Tuning a minibinder against a Bacillus YopX family protein

The starting design was a 63-residue minibinder that laid one strand and one helix against its target, a YopX family protein from Bacillus.

Target sequence: MNTAYRVWDGEQMHYWDDKGISLEIKGIEWVLWRDDGDGGRVKIAESHEEDTALMWGAGVKDKNRKEIYVADIAGGERYNYRWFNVLIKFGEYEQDASGGEYSGSECIGFYAEAIDPEERDEFGCRVIQEYERQESLLEFTGVEVIGNAYQNPEMLGGAAE

Starting binder sequence: SRIEITIINTLEDGGENIITFIFEDDPELSGEDKADDEKLERMGLALAMAGAEAGEEVNMRFQ

In silico complex, binder last:
């Protein structure tokens, strides 16, 4: 986890290291500000506006050294040759804790969610196992960011197969 | 009570970008809403600790 973030303002993406921006969060409400060059500031976006989003960086990079953020769309090969796309999320999720006695315990953190959990291959077999529908981001190796939900919404609505 | 967390990101050019979290107790919160508020507070604290570990300036105030 790190302090990197980005904000979608409905038209453009703003990153935590863009010049002169500040983020203010009160409860579930947030405001993104930018310096105006005269000692003042202007609002760029805020939580109650339609089509805005605040996305935290996960504190990990993909295989190309690209920082991974919430709402990123990522793919990669698994060790068993399966390929499926995931959406990066933060929040509560259930993960198979087969090493523990409390299967189905909720986890809090960054996780990857299968975009098309019912995908089947050419033989009618499921591509995605039940435990792969939601997994801790730390369980993935070889992840490659290929887009995000705001700049590439077609990847969510028209998910492969 | 009120918790204010300020994280200061220092850019390569010496500029500073700021993140401010403000958490206020709402005694009317209960059940799922209170649990959600506590998760957000834990997230803010986790982010503050991550910033401090990365060498960013972090200020916390409790009232």
């Amino acid at each position: 986890m790190n302090t990197a973030y980005r904000v979608w303002d409905g038209e453009q993406m703003h990153y935590w290291d863009d010049k002169g921006i500040s983020l203010e969060i009160k409860g579930i409400e947030w405001v993104l500000w930018r310096d105006d060059g005269d000692g003042g500031r202007v609002k760029i976006a805020e939580s109650h506006e339609e089509d805005t989003a605040l996305m935290w960086g996960a504190g990990v990079k993909d295989k190309n050294r690209k920082e991974i953020y919430v709402a990123d769309i990522a793919g990669g090969e698994r060790y068993n040759y399966r390929w499926f796309n995931v959406l990066i999320k933060f929040g509560e999720y259930e993960q198979d804790a087969s090493g523990g006695e409390y299967s189905g315990s909720e986890c809090i953190g960054f996780y990857a969610e299968a975009i098309d959990p019912e995908e089947r291959d050419e033989f009618g077999c499921r591509v995605i196992q039940e435990y792969e529908r939601q997994e801790s981001l730390l369980e993935f190796t070889g992840v490659e960011v290929i887009g995000n939900a705001y700049q590439n919404p077609e990847m969510l609505g028209g998910a492969a197969e | 009570s009120r918790i204010e967390i300020t994280i200061i990101n220092t850019l390569e050019d010496g500029g500073e970008n700021i993140i401010t979290f403000i958490f206020e107790d709402d005694p009317e919160l209960s059940g799922e809403d209170k649990a959600d508020d506590e998760k957000l507070e834990r997230m803010g604290l986790a982010l503050a600790m991550a910033g401090a570990e990365a060498g960013e300036e972090v200020n916390m105030r409790f009232q």

Every structure and binding change described here was a computer prediction, not an experimental observation.

The binder's second strand paired with a target strand, using the backbone of I18, T20 and I22 to hydrogen bond with target L23 and I25. At one end, binder N17 bonded to the backbone of target W16, D18, G20 and I21, and binder D13 formed a salt bridge with target K19. The binder's helix rested L40, M43 and L47 on a largely hydrophobic surface that included target M1, I28, W56 and F90. Each design below was made by editing the best binder so far, called the parent, and was compared with it.

1. D36E+E56M. In the binder's helix, D36 had no steady partner, while the loop residue E56 leaned on target T3 and hydrogen bonded to it. Predicted affinity rose, and this design became the parent. M56 still touched target T3, without the hydrogen bond, and E36 made no lasting contact. Shedding a charge beside a hydrophobic surface may have helped, but the two edits were not tested separately.

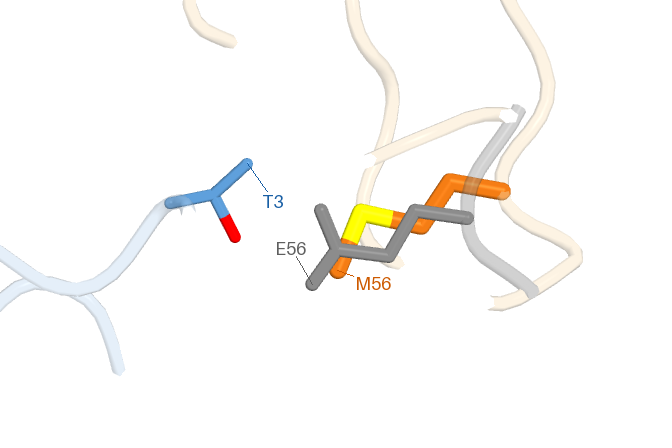
E56M beside target T3, with the old side chain in gray, the new one in orange and the target in blue. These views use one predicted model apiece and draw its polar contacts as dashes; the text goes by what most predictions agree on, which may be fewer bonds.

2. A50W. The small helix residue A50 only grazed target M1. Predicted affinity fell sharply, and the edit was dropped. No reliable binding pose emerged, possibly because tryptophan could not fit between the helix and the target's N-terminus.

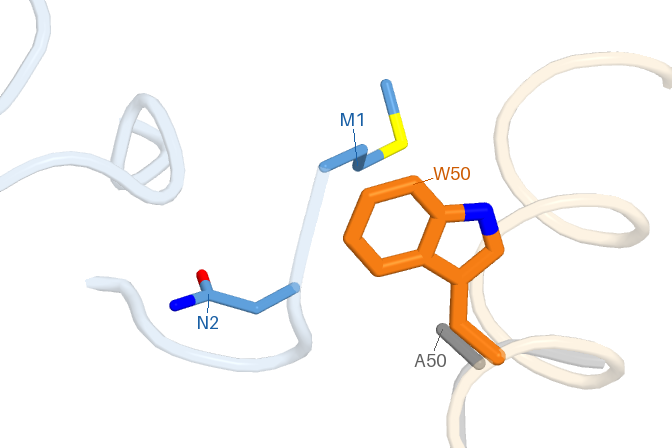
A50W overlaid on the parent's pose, near target M1 and N2.

3. I19W+L40V. Binder I19 touched target Y5, and binder L40 lay against target G27 and I28. The pair caused a large fall in predicted affinity. The binder could not be placed with confidence. Tryptophan may have crowded the paired strands, or valine may have weakened the helix's packing.

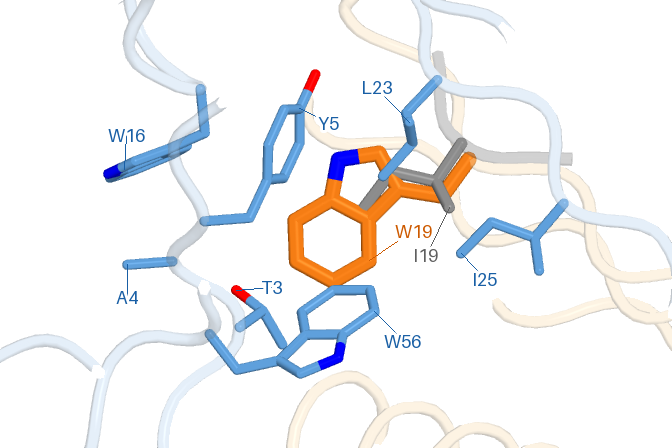
I19W among target T3, Y5, W16, L23, I25 and W56.

4. K39S+A46I. Neither helix residue held a steady target contact in the parent, although K39 had paired with target E92 in the starting design. Predicted affinity fell. The new side chains found no partners, while binder L40 lost target G27 and binder M43 lost target M1. Both replacements favor helices less than the originals, which might have unsettled this segment.

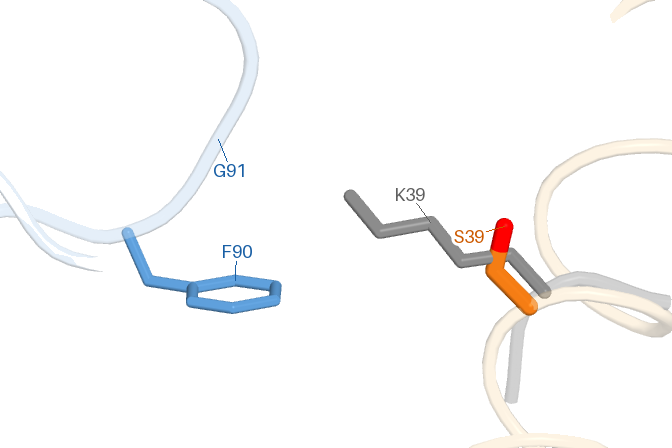
K39S with target F90 and G91.

5. G15T. Glycine 15, early in the binder's second strand, had no regular contact with the target. Here predicted affinity rose sharply, and the edit was carried forward. T15 packed against target K19, and binder N17 gained packing with target G20. Threonine suits strands far better than flexible glycine, so it probably steadied the backbone as well as adding contact surface.

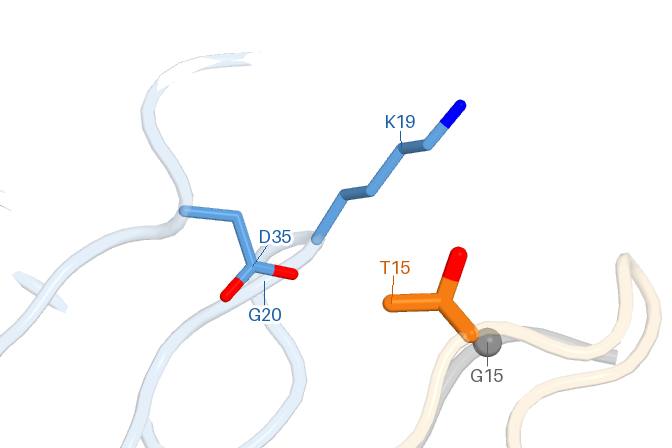
G15T near target K19, G20 and D35.

6. L11P+I18T. Binder L11 rested on target K19, while the backbone of I18 bonded to target S22 and L23. A steep fall in predicted affinity followed. P11 touched target D17 and T18 added a hydrogen bond to target S22, but the salt bridge from binder D13 to target K19 disappeared. Proline lacks a backbone NH and may have distorted the first strand.

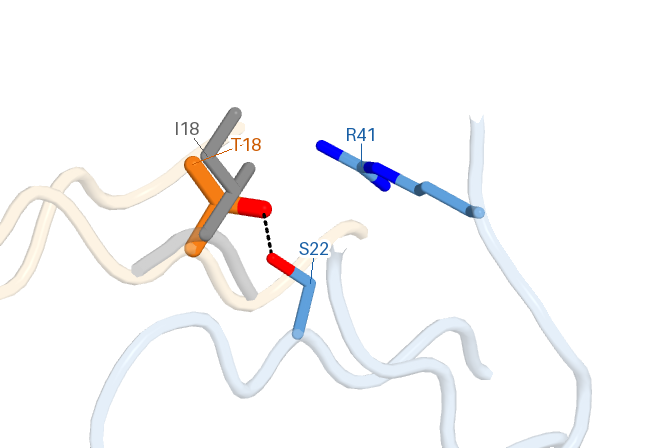
I18T with target S22 and R41.

7. I18T+L47M. Binder I18 held target S22 and L23 through its backbone, and L47 sat on target M1 and W56. Predicted affinity barely moved, so the parent stayed. T18 again bonded to target S22, and M47 reached target N2, T3 and W56. Since I18T was tolerated here, proline looked the likelier cause of the previous fall.

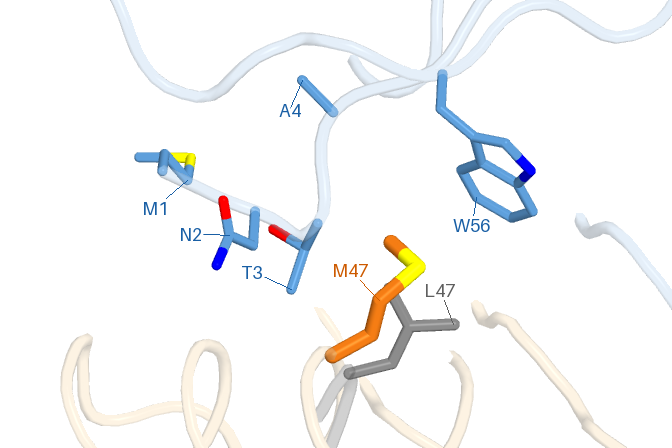
L47M beside target M1, N2, T3 and W56.

8. I19L+F21W. These strand residues touched target Y5 and I25, respectively. Predicted affinity stayed about level, and neither edit was kept. L19 traded target Y5 for L23, I25 and W56, while W21 remained on target I25. One hydrophobic arrangement seemed to serve about as well as the other.

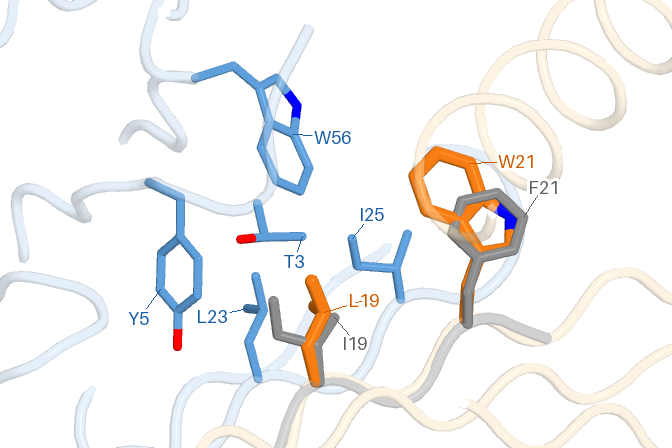
I19L+F21W among target Y5, L23, I25 and W56.

9. N17Y+T20I. Binder N17 bonded to the backbone of target W16, D18, G20 and I21, while T20 paired with target L23 and I25 and touched target E24. Predicted affinity fell a long way. With no trustworthy pose, the cause was uncertain, but a tyrosine ring would be unlikely to reproduce the bonds of asparagine's compact amide.

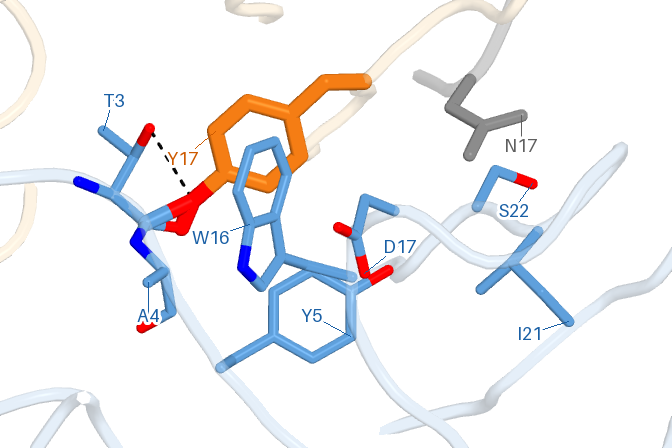
N17Y near target Y5, W16, D17 and I21.

10. I22T+A54Q. Binder I22 paired with target I25 and packed against target K26, whereas A54 had no steady partner. There was little change in predicted affinity, and the parent was retained. T22 kept the backbone pairing and Q54 bonded to target T3, but target K26 lost its contacts with binder positions 22 and 24. The gain and losses may have cancelled.

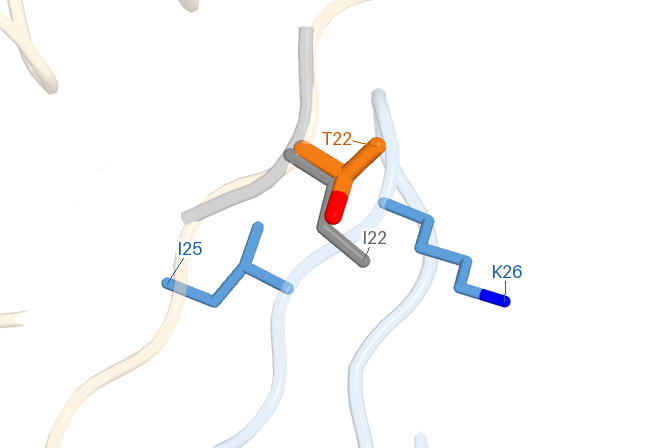
I22T beside target I25 and K26.

11. K39M+L47M. Binder K39 lacked a stable contact, and L47 lay on target M1 and W56. Predicted affinity rose, making this the new parent. M39 packed against target F90, and M47 added target T3 to leucine's partners. Binder F21 also reached target W56, binder E36 met target I28, and binder I22 gained a backbone bond to target G27. L47M had brought no net gain in design 7, hinting that hydrophobic contact at position 39 mattered, though neither edit was tried alone.

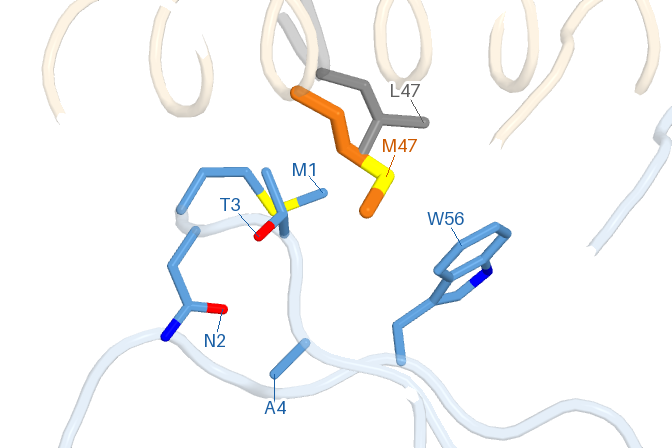
L47M with target M1, T3 and W56.

12. I19V. The binder's isoleucine touched target Y5. Shortening it left predicted affinity essentially unchanged, and the edit was not adopted. V19 contacted target Y5 and L23, suggesting that a smaller branched hydrophobic residue could do the same job.

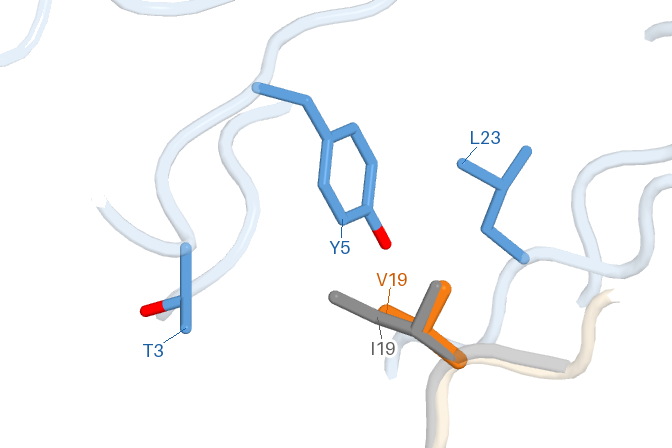
I19V near target T3, Y5 and L23.

13. N9E+I22L. Binder N9 just brushed target W16, while I22 paired with target I25 and G27 and leaned on target K26. This time predicted affinity fell. Both new residues kept the old contacts, so the contacts offered no clear explanation.

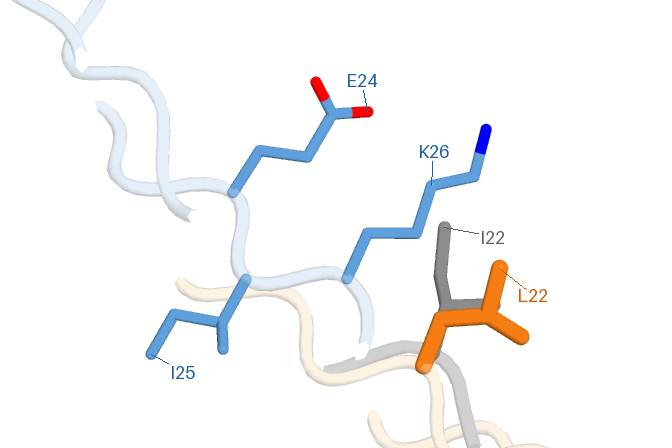
I22L alongside target E24, I25 and K26.

14. N17H. Besides its bonds to the target backbone, N17 packed against target G20 and I21. Predicted affinity fell heavily. H17 touched target D17 and kept only the bond to target W16, while binder L11, D13 and T15 all lost hold of target K19. Asparagine's small amide, able both to donate and to accept hydrogen bonds, apparently organized this whole end of the interface.

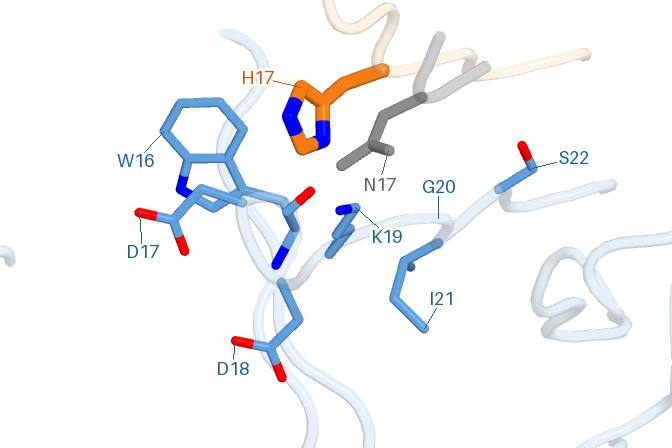
N17H beside the target segment from W16 to S22.

15. L11H+I18Y. Binder L11 contacted target K19, and I18 made backbone bonds to target S22 and L23. The result was a fall in predicted affinity. H11 added target D17, and Y18 packed on target S22 and gained a backbone bond to target I21. Farther along, however, binder I22 lost target G27 and binder E36 lost target I28. Extra contacts at one end may have compromised the fit at the other.

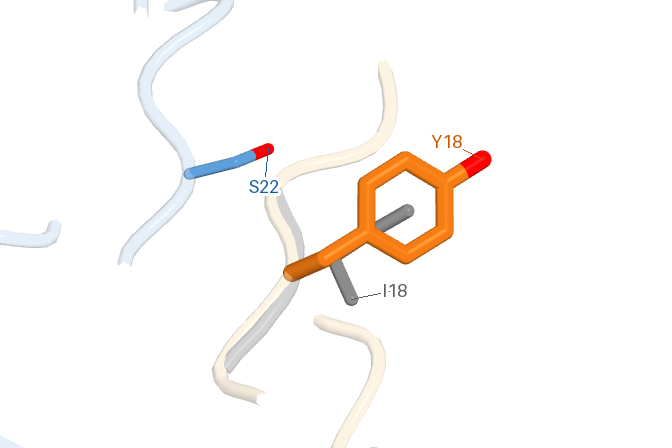
I18Y next to target S22.

16. M39W. The parent's methionine rested against target F90. With tryptophan there, predicted affinity fell steeply. W39 made no persistent target contact, suggesting that its rigid ring could not settle where the flexible methionine had.

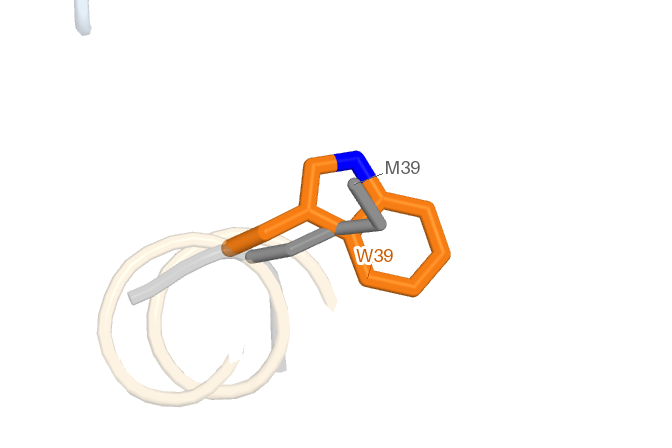
M39W with the parent overlaid on the new pose and no target residue close enough to draw.

17. M47F+A50R. Binder M47 touched target M1, T3 and W56, and A50 now touched target N2. Predicted affinity fell far below the parent's. R50 stayed on target N2, but binder F47 and M43 both lacked contact with target M1, and binder M56 lost target T3. The bulkier pair probably crowded the target's N-terminus.

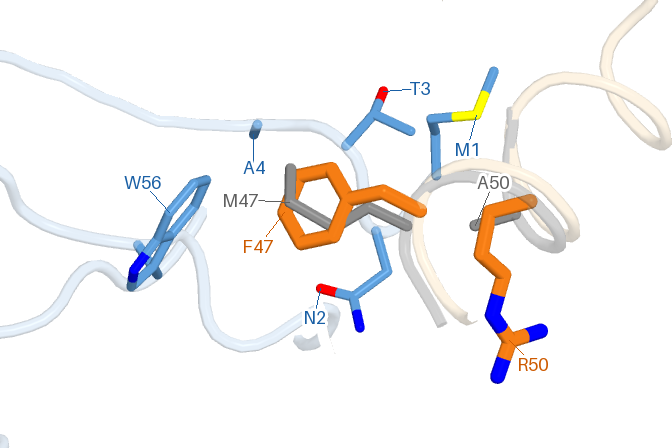
M47F+A50R near target M1, N2, T3 and W56.

18. I19L+M47F. Binder I19 sat on target Y5, and M47 on target M1, T3 and W56. Predicted affinity fell. L19 moved to target L23, and F47 met target N2, T3 and W56. Along the helix, binder M39, L40 and M43 lost target F90, I28 and M1, respectively. With I19L tolerated in design 8, the likelier explanation was that phenylalanine displaced the helix.

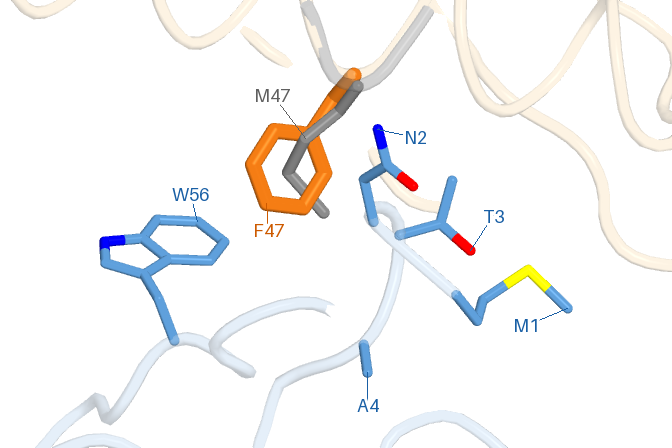
M47F with target M1, N2, T3 and W56.

19. L40V+M43G. Binder L40 packed against target I28 and W56, and M43 against target M1, W56 and F90. The fall in predicted affinity was large. V40 reached only target G27, and G43 had no steady partner. The edits stripped hydrophobic packing from the middle of the patch and may also have destabilized the helix.

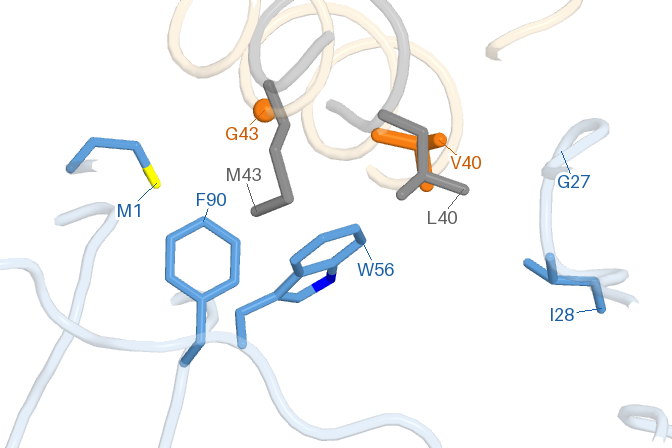
L40V+M43G facing target M1, G27, I28, W56 and F90.

The best design overall was design 11, which carried G15T+D36E+K39M+L47M+E56M. Its predicted affinity was far above that of the start, and its interface was modelled with confidence.

Final binder sequence: SRIEITIINTLEDGTENIITFIFEDDPELSGEDKAEDEMLERMGLAMAMAGAEAGMEVNMRFQ

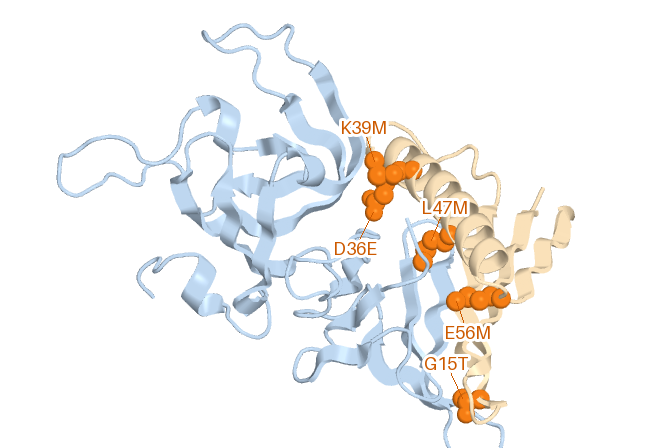
The final complex, with the target in pale blue, the binder in pale orange and the side chains that differ from the start as orange spheres.

The predictions favored a binder whose strand paired with target L23, I25 and G27 through the backbone of positions 18, 20 and 22. At one end, they favored asparagine at binder position 17 to bond with the target's backbone, and threonine at 15 to join binder L11 and D13 around target K19. Binder position 19 accepted a modest aliphatic side chain, with an aromatic one at 21 against target I25.

On the helix, the preferred side chains were hydrophobic and flexible: methionine at binder positions 39, 43 and 47 and leucine at 40, together covering target M1, T3, I28, W56 and F90. Alanine at binder position 50 and methionine at 56 sat beside the target's N-terminus. The clearest things to avoid were replacing binder N17 and putting tryptophan at 39 or 50. Paired edits also argued, less directly, against proline at 11, tryptophan at 19, phenylalanine at 47 and trimming the side chains at 40 and 43.